Replacements in a minibinder against a TlpA family reductase

The target was a TlpA family protein disulfide reductase from a Saprospiraceae bacterium.

Target sequence: MFKPLLLVFFLLPLFTWSQNDFKPLVLDYTTLAPMLEKNNDTIYLINFWATWCKPCIEELPFFEQVRQDQFPTPVQVILVSLDFRNQLDSKLIPFLKENKIKSKVVVLDDSDANSWIDKIDPRWSGALPATIVYKNEDKRFFPDGFQSYEAVKEVLVSF

Starting binder sequence: QEEEFSEEEEELLEMMIEMLEFLQDRLDEGDDDDPEDREFLRKLIRLLFMIIANFEDYVEERRERQ

Predicted complex (target, then binder):
């Protein structure tokens, strides 16, 4: 009786992990742009997605697996949400919590989409998903979703 | 924020986002569609995204003037 009760008290930390504040930084394109052009030894995977984009949601596990994996060159994943400001609390934040998304998430809130879509990549129509993978000046654009983690990994190891 | 919009404005926003979801699903499901039809869908998606984002800006600016 006494020892099992003490072990139950130690199991409480498994259920009391700190509620994180999943409030992604909301930024305009001018603030986002430096994140797309860093010049260091890190590979950046920048994924544009939204909760209203089903194929985007289906590929998110691949990017979470990239975050957990180890690569010869450091890799940083940044998930750029195009969810609308009015639905951040009702859609985006609950989604991030329910799906345990741990990669960095920012929200791009900039209504001048014709301008920033073309600046991100002139081949981009603005349709989701879209992914940029870059290291320094070596930038590659992927306008279609990835079909597997292995497809993402092949891109990352090719840098 | 959700509380920045009137009930009527929230309903309109939700309808436009549902339409955007529908267009995205249509594009995703139509991989074998004619390239011109796919490009038209992409342009519609881009236009609707801009309409929604500008609607949010309009509502916020109107409230700031009050």
């Amino acid at each position: 009786m006494f020892k099992p009760l003490l072990l139950v008290f130690f199991l409480l930390p498994l259920f009391t992990w700190s509620q994180n504040d999943f409030k992604p930084l909301v930024l305009d394109y001018t603030t986002l742009a430096p994140m797309l052009e860093k010049n260091n030894d890190t590979i950046y995977l920048i994924n544009f997605w939204a909760t209203w984009c089903k194929p985007c949601i289906e590929e998110l596990p691949f990017f979470e697996q990239v975050r957990q994996d180890q690569f010869p060159t450091p890799v940083q994943v940044i998930l750029v949400s195009l969810d609308f400001r009015n639905q951040l609390d009702s859609k985006l934040i609950p989604f991030l919590k329910e799906n345990k998304i741990k990669s960095k998430v920012v929200v791009l809130d900039d209504s001048d989409a014709n301008s920033w879509i073309d600046k991100i990549d002139p081949r981009w129509s603005g349709a989701l998903p879209a992914t940029i993978v870059y290291k320094n000046e070596d930038k590659r654009f992927f306008p279609d979703g990835f079909q597997s983690y292995e497809a993402v990994k092949e891109v990352l190891v090719s840098f | 924020q959700e509380e920045e919009f009137s009930e009527e404005e929230e309903e309109l926003l939700e309808m436009m986002i549902e339409m955007l979801e529908f267009l995205q699903d249509r594009l995703d499901e139509g991989d074998d569609d004619d390239p011109e039809d796919r490009e038209f869908l992409r342009k519609l998606i881009r236009l609707l995204f801009m309409i929604i984002a500008n609607f949010e800006d309009y509502v916020e600016e109107r409230r700031e003037r009050q």

All structures and binding effects here were computed, not measured, and may be mistaken.

The first trial was M50V, in the binder's second helix, where Met50 lay against target Ala113 and Asn114. M50V probably improved binding, and it became the running best. Valine only grazed the same residues, so added contact did not explain the gain. A short side chain may simply have been easier to fit beside this target helix.

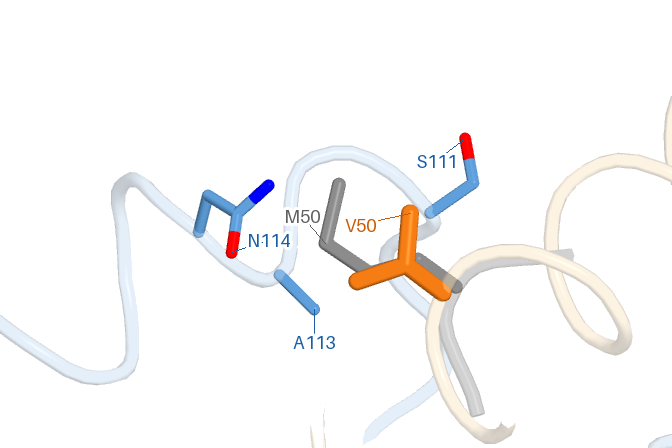
M50V beside target Ser111, Ala113 and Asn114, with the old side chain gray, the new one orange and target residues blue. These views use one predicted model apiece and draw its polar contacts as dashes; the description keeps to bonds found in a majority of the models.

Next came F5P/L13K/L20I/I52T. Binder Phe5, in the N-terminal loop, and Leu13, in the first helix, touched target Asn86. Binder Leu20 met target Trp52 and Phe84, and binder Ile52 also met Phe84. The variant, set against the running best, was predicted to be a much weaker binder. It could not be placed reliably on the target. Losing nonpolar cover over the aromatic rings was a possible cause, though no replacement was isolated.

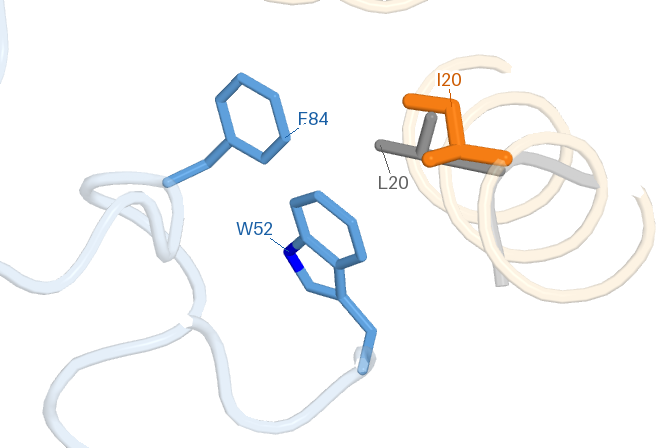
L20I near target Trp52 and Phe84.

F5W/I52L, built from the running best, changed the binder residues touching target Asn86 and Phe84, respectively. Toward the target, it was modelled as the weaker binder. Both new side chains kept those partners, and binder Asp25 gained contact with target Lys54, so the contacts left the decline unexplained.

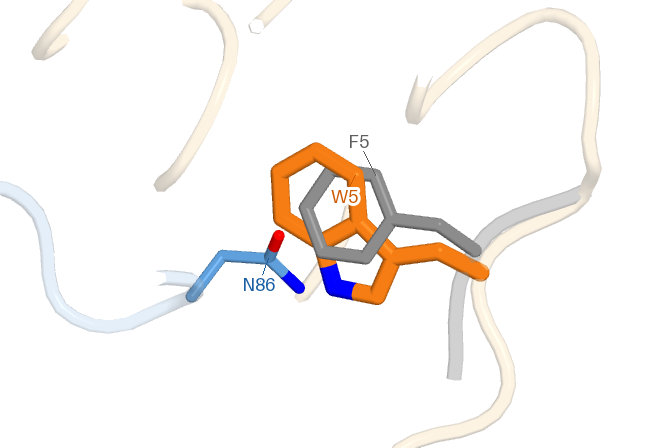
F5W beside target Asn86.

In L13H/R42I/R46Y/A53Q, the binder's Leu13 had touched target Asn86, its Arg42 target Ser125, and its Ala53 target Ser111. Binder Arg46 had lain along target Ile117, hydrogen-bonded to Asn114 and formed a salt bridge with Asp118. The set probably impaired binding severely. No dependable complex emerged. Tyrosine cannot supply arginine's positive charge, which may have mattered, although the other replacements could also have contributed.

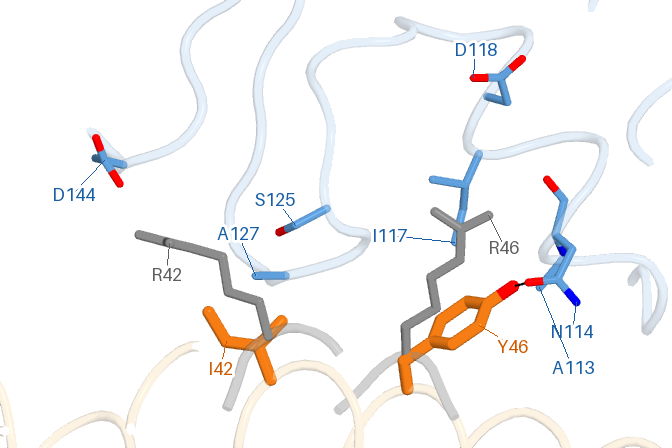
R46Y and R42I with target residues including Asn114, Ile117, Asp118 and Ser125.

I17L/F49I altered two nonpolar binder residues. Ile17 touched target Trp52, Phe84 and Gln87, while Phe49 sat among target Trp52, Leu82, Phe84, Ala113 and Trp116. Against the running best, the variant was a far weaker binder in the prediction. Its placement was uncertain. Both positions stayed hydrophobic, suggesting a problem of shape in this combination.

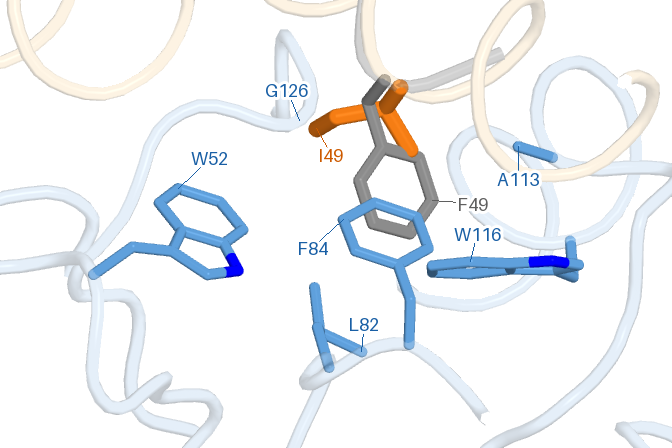
F49I among target Trp52, Leu82, Phe84, Ala113, Trp116 and Gly126.

I17L/L20M/E21D/I52H was also built from the running best. Binder Ile17, Leu20 and Glu21 all met target Trp52, and binder Ile17, Leu20 and Ile52 met target Phe84. The variant was expected to be much the weaker binder. Again the model found no trustworthy arrangement. Reshaping so much of the surface facing these rings may have spoiled the fit, and I17L was common to this trial and the previous one.

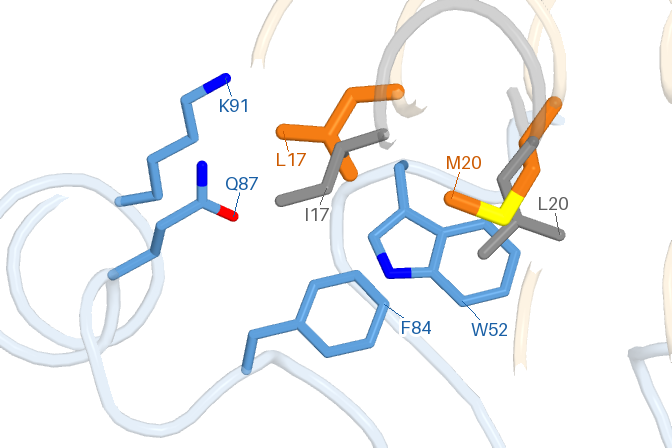
I17L and L20M near target Trp52, Phe84, Gln87 and Lys91.

D28M replaced a first-helix aspartate that rested against target Pro55. It probably weakened binding a great deal. Binder Met28 only brushed target Asp144. The binder's Ile17 lost target Gln87 and its Gln24 lost target Trp52, while its Arg46 exchanged a hydrogen bond to the target's Asn114 backbone for one to the Trp124 backbone. These scattered changes did not clearly account for so large a drop.

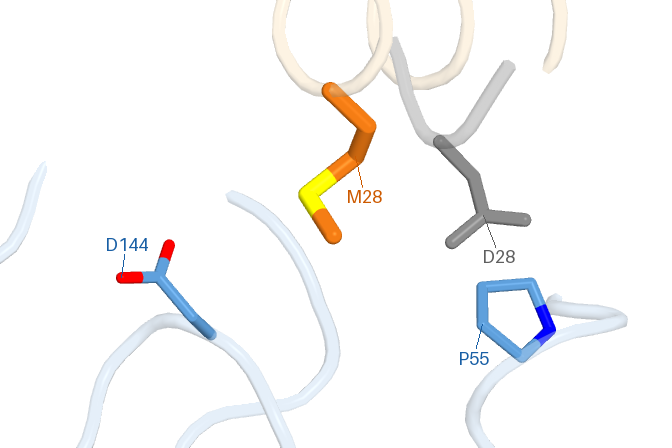
D28M with target Pro55 and Asp144.

The next trial was E10Q/Q24N/D28M/F49I. Binder Glu10 had grazed target Asn86, and binder Gln24 had touched target Trp52 and Leu128, hydrogen-bonding to the latter's backbone. Binder Asp28 had met target Pro55, and binder Phe49 had occupied the hydrophobic patch around target Phe84. Set against the running best, the variant was a stronger predicted binder, and all four replacements were carried forward.

Binder Gln10 hydrogen-bonded to target Asn86, and binder Asn24 kept glutamine's contacts. Binder Met28 now lay along target Ala127, Leu128 and Pro129, while binder Ile49 met target Gly126. The shorter residue at 24 and the smaller one at 49 may have let methionine settle against this largely nonpolar loop. No replacement could be credited alone, but D28M and F49I had both appeared in poorer variants, so context evidently mattered.

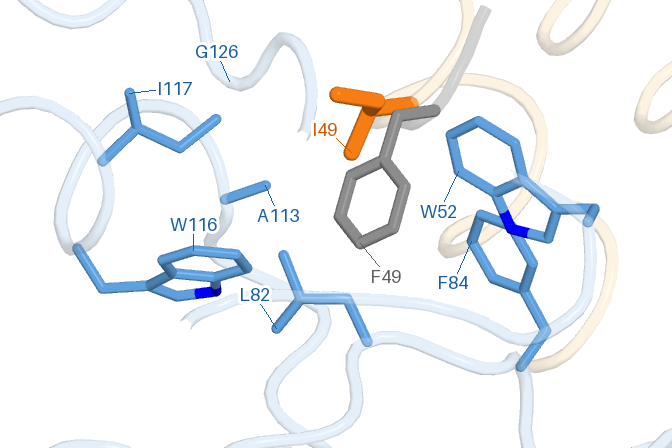
F49I with target residues including Trp52, Phe84, Trp116 and Gly126.

E29M/A53L was built on that new running best. Binder Glu29 had no persistent target contact, and binder Ala53 touched target Ser111. Toward the target, the variant was computed to be the stronger binder, and it became the running best.

The binder repositioned, and its Leu53 reached target Leu82 and Trp116, which binder Phe49 had once covered. Binder Glu3 and Glu4 gained hydrogen bonds to target Asn86 and Ser90, respectively, while binder Ile17 left target Phe84. Since Met29 still made no lasting contact, leucine filling the hydrophobic patch was the likelier explanation, though it was not tested alone.

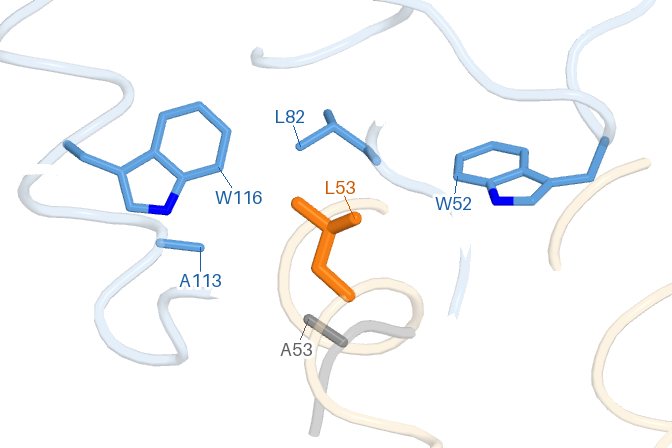
A53L with target Trp52, Leu82, Ala113 and Trp116, the old binder overlaid on the new pose.

F5I/R46K/V50T/L53V followed. Binder Phe5 now touched target Phe84, Asn86 and Gln87. Binder Arg46 paired with target Asp118 and hydrogen-bonded to Asn114 and the backbones of Trp124 and Ser125. Binder Val50 skimmed target Ala113 and Asn114, and binder Leu53 met target Leu82 and Trp116. The replacements probably impaired binding. In a shifted complex, Lys46 kept the salt bridge but lost the hydrogen bonds, and Val53 left leucine's partners for target Phe84, Asp110 and Ser111. These losses may have outweighed a new bond from binder Thr50 to the target's Ser111 backbone.

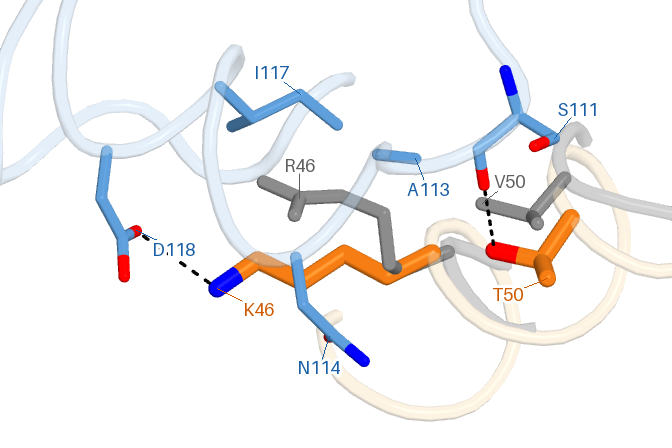
R46K and V50T with target Ser111, Ala113, Asn114, Ile117 and Asp118, the old binder overlaid on the new pose.

Before L13Y/L20V/R46I/E60D, binder Leu13 touched target Phe84 and binder Leu20 grazed target Trp52. Binder Arg46 held its polar network, and binder Glu60 paired with target Arg85. The variant, set against the running best, was modelled as a much weaker binder. The binder moved, its Tyr13 meeting target Asn86 and Gln87 and its Asp60 keeping the salt bridge. Binder Ile46 still touched target Asn114 and Ile117 but offered neither charge nor side-chain hydrogen bonds, a plausible source of the loss.

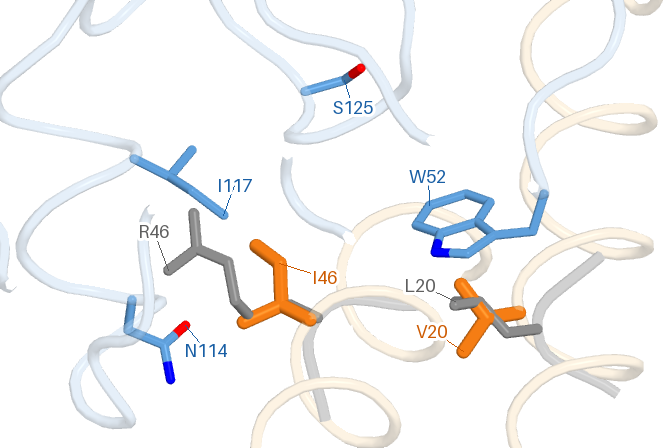
R46I and L20V with target Trp52, Asn114, Ile117 and Ser125, the old binder overlaid on the new pose.

F5V/Q10W/I45L/R46Y was built from the running best. The binder's Phe5 and Gln10 had engaged the target loop around Gln87, its Ile45 target Ser125, and its Arg46 target Asn114, Asp118 and the Trp124–Ser125 backbone. This was predicted to be by far the weaker binder. In the altered arrangement, binder Val5 and Trp10 had no lasting partners. Binder Tyr46 lay among target Leu82, Ala113, Trp116 and Ile117 and hydrogen-bonded to the Gly126 backbone. That broad contact apparently could not offset the losses, which included arginine's salt bridge.

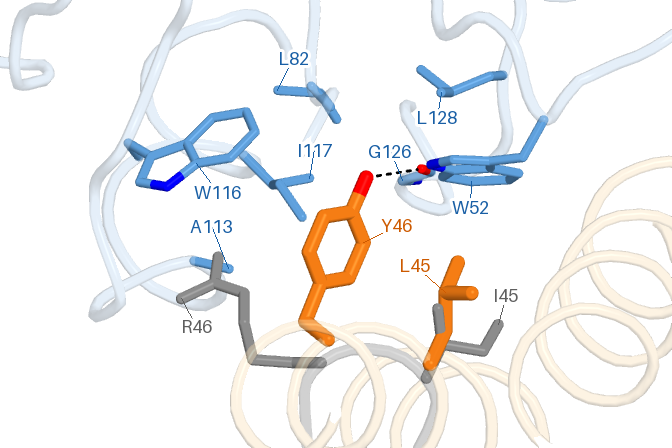
R46Y and I45L with target residues including Trp52, Leu82, Trp116 and Gly126, the old binder overlaid on the new pose.

F5V was then tried alone, removing the ring that touched target Phe84, Asn86 and Gln87. It probably made no real difference to binding, and was not kept. Valine just reached target Asn86, but the binder shifted so that its Gln10 and Leu13 met that residue and its Ile17 met target Phe84. These contacts may have compensated, and the previous decline more likely involved the other replacements.

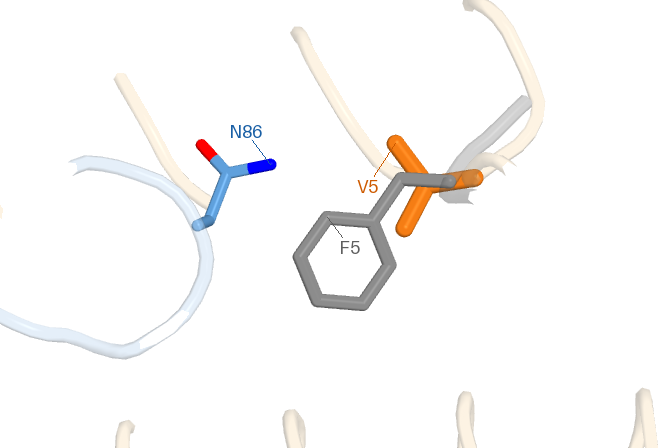
F5V beside target Asn86, the old binder overlaid on the new pose.

F5Y added a hydroxyl to the same ring. Set against the running best, the variant was a roughly equivalent binder in the model, and Phe5 stayed. Binder Tyr5 touched only target Asn86, and the complex rearranged much as it had with valine. The N-terminal hydrogen bonds to target Asn86 and Ser90 vanished in both, suggesting that they were dispensable.

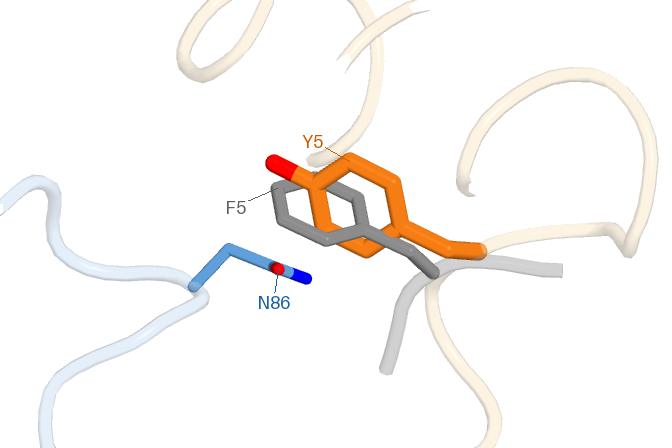
F5Y beside target Asn86, the old binder overlaid on the new pose.

F5M/L13G/R46K/I49L also came from the running best, in which binder Phe5 and Leu13 touched target Phe84, binder Arg46 bridged the target's Asn114 helix and Ser125 loop, and binder Ile49 met target Gly126. It was expected to be the weaker binder. The binder moved, its Leu49 turning to target Phe84 and Ala113 and its Gly13 losing contact. Lys46 again preserved the salt bridge without the hydrogen bonds, suggesting that charge alone was insufficient. Glycine may also have loosened the first helix.

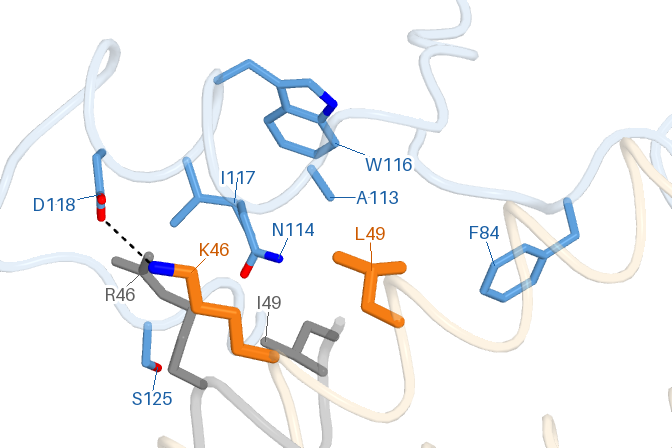
R46K and I49L with target residues including Phe84, Ala113, Asn114 and Asp118.

In E4M/I17L/N24S/E56K, the binder's Glu4 had hydrogen-bonded to target Ser90, its Ile17 had touched target Trp52, and its Asn24 target Ala127. Binder Glu56 had lain against target Phe84 and accepted hydrogen bonds from the Arg85 and Asn86 backbone. The set probably damaged binding greatly. No credible placement was obtained. Lysine cannot accept those bonds and would bring positive charge near target Arg85, but I17L was also present again, so the cause remained unresolved.

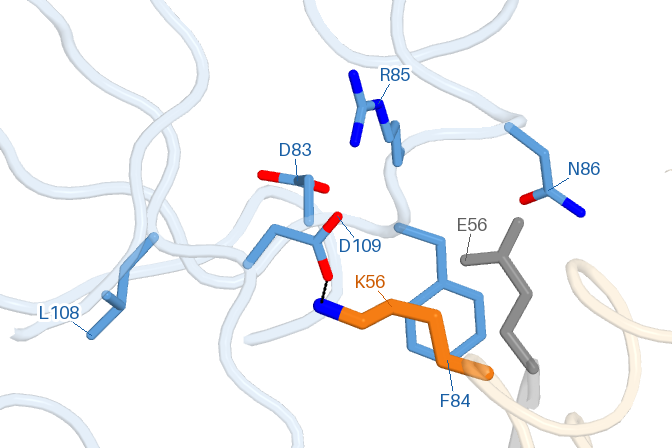
E56K with target residues including Phe84, Arg85, Asn86 and Asp109.

F5H/I49T put polar residues where binder Phe5 had met the target's Phe84 loop and binder Ile49 had met target Gly126. Set against the running best, the variant was a weaker predicted binder. Binder His5 hydrogen-bonded to target Gln87, Thr49 still touched target Gly126, and binder Glu2 approached the like-charged target Asp89. Because position 5 had tolerated other residues, reduced hydrophobicity at 49 was a reasonable suspect, as was the charge repulsion.

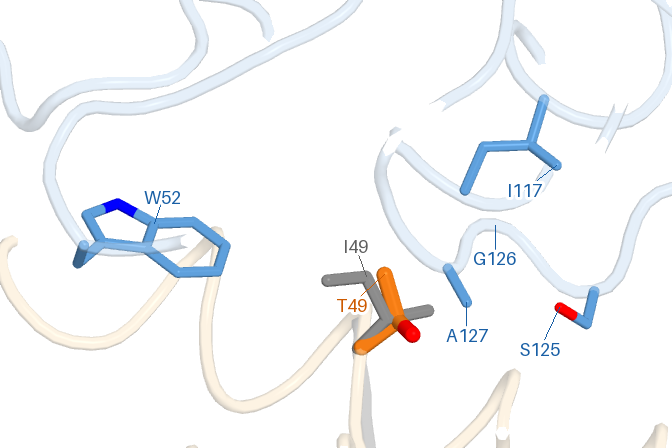
I49T with target Trp52, Ile117, Ser125, Gly126 and Ala127.

E21K, built from the running best, reversed the charge of a binder residue that lightly touched target Trp52, Lys54 and Pro55. Toward the target, it was computed to be about equal in strength, and was not adopted. Binder Lys21 lay against target Trp52, and the complex shifted much as it had with F5V. Charge at this position appeared to matter little.

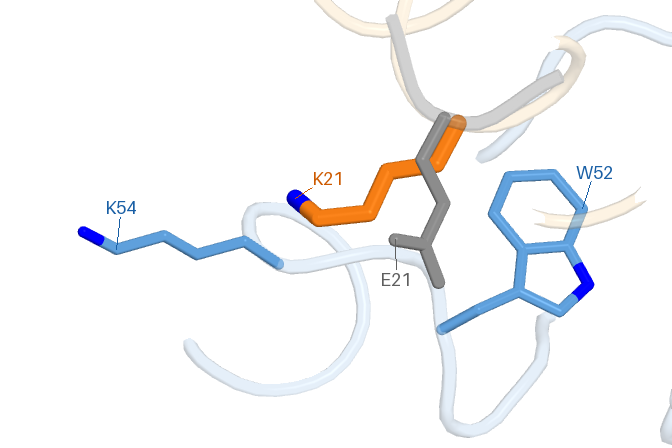
E21K with target Trp52 and Lys54, the old binder overlaid on the new pose.

The overall best design was E10Q/Q24N/D28M/E29M/F49I/M50V/A53L. It was predicted to bind far better than the starting design, with a confidently modelled interface.

Final binder sequence: QEEEFSEEEQELLEMMIEMLEFLNDRLMMGDDDDPEDREFLRKLIRLLIVIILNFEDYVEERRERQ

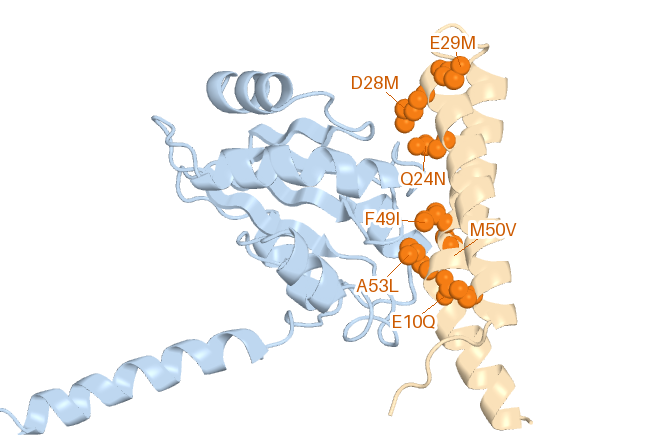
The final complex, with the target pale blue, the binder pale orange and side chains that differ from the start as orange spheres.

The predictions favored nonpolar cover over the target's Trp52, Leu82, Phe84 and Trp116, supplied by binder Leu13, Ile17, Ile52 and Leu53. They also favored a compact valine at binder position 50 and isoleucine at 49, against target Gly126. Ile49 and Met28 were favored only in a set with Gln10 and Asn24, and D28M alone was strongly disfavored.

Among polar contacts, the predictions favored arginine at binder position 46, able both to pair with target Asp118 and to hydrogen-bond to Asn114 and the Trp124–Ser125 backbone. The best design also kept acidic residues at binder positions 56, 57 and 60 around target Arg85, with Glu56 bonding to the loop backbone. Binder positions 5 and 21 were tolerant of the single replacements tried. The predictions argued against replacing binder Arg46, reversing the charge at 56, shrinking Leu53, making 49 or 52 polar, or altering Leu13, Ile17 or Leu20, although each of those warnings came from variants with several replacements.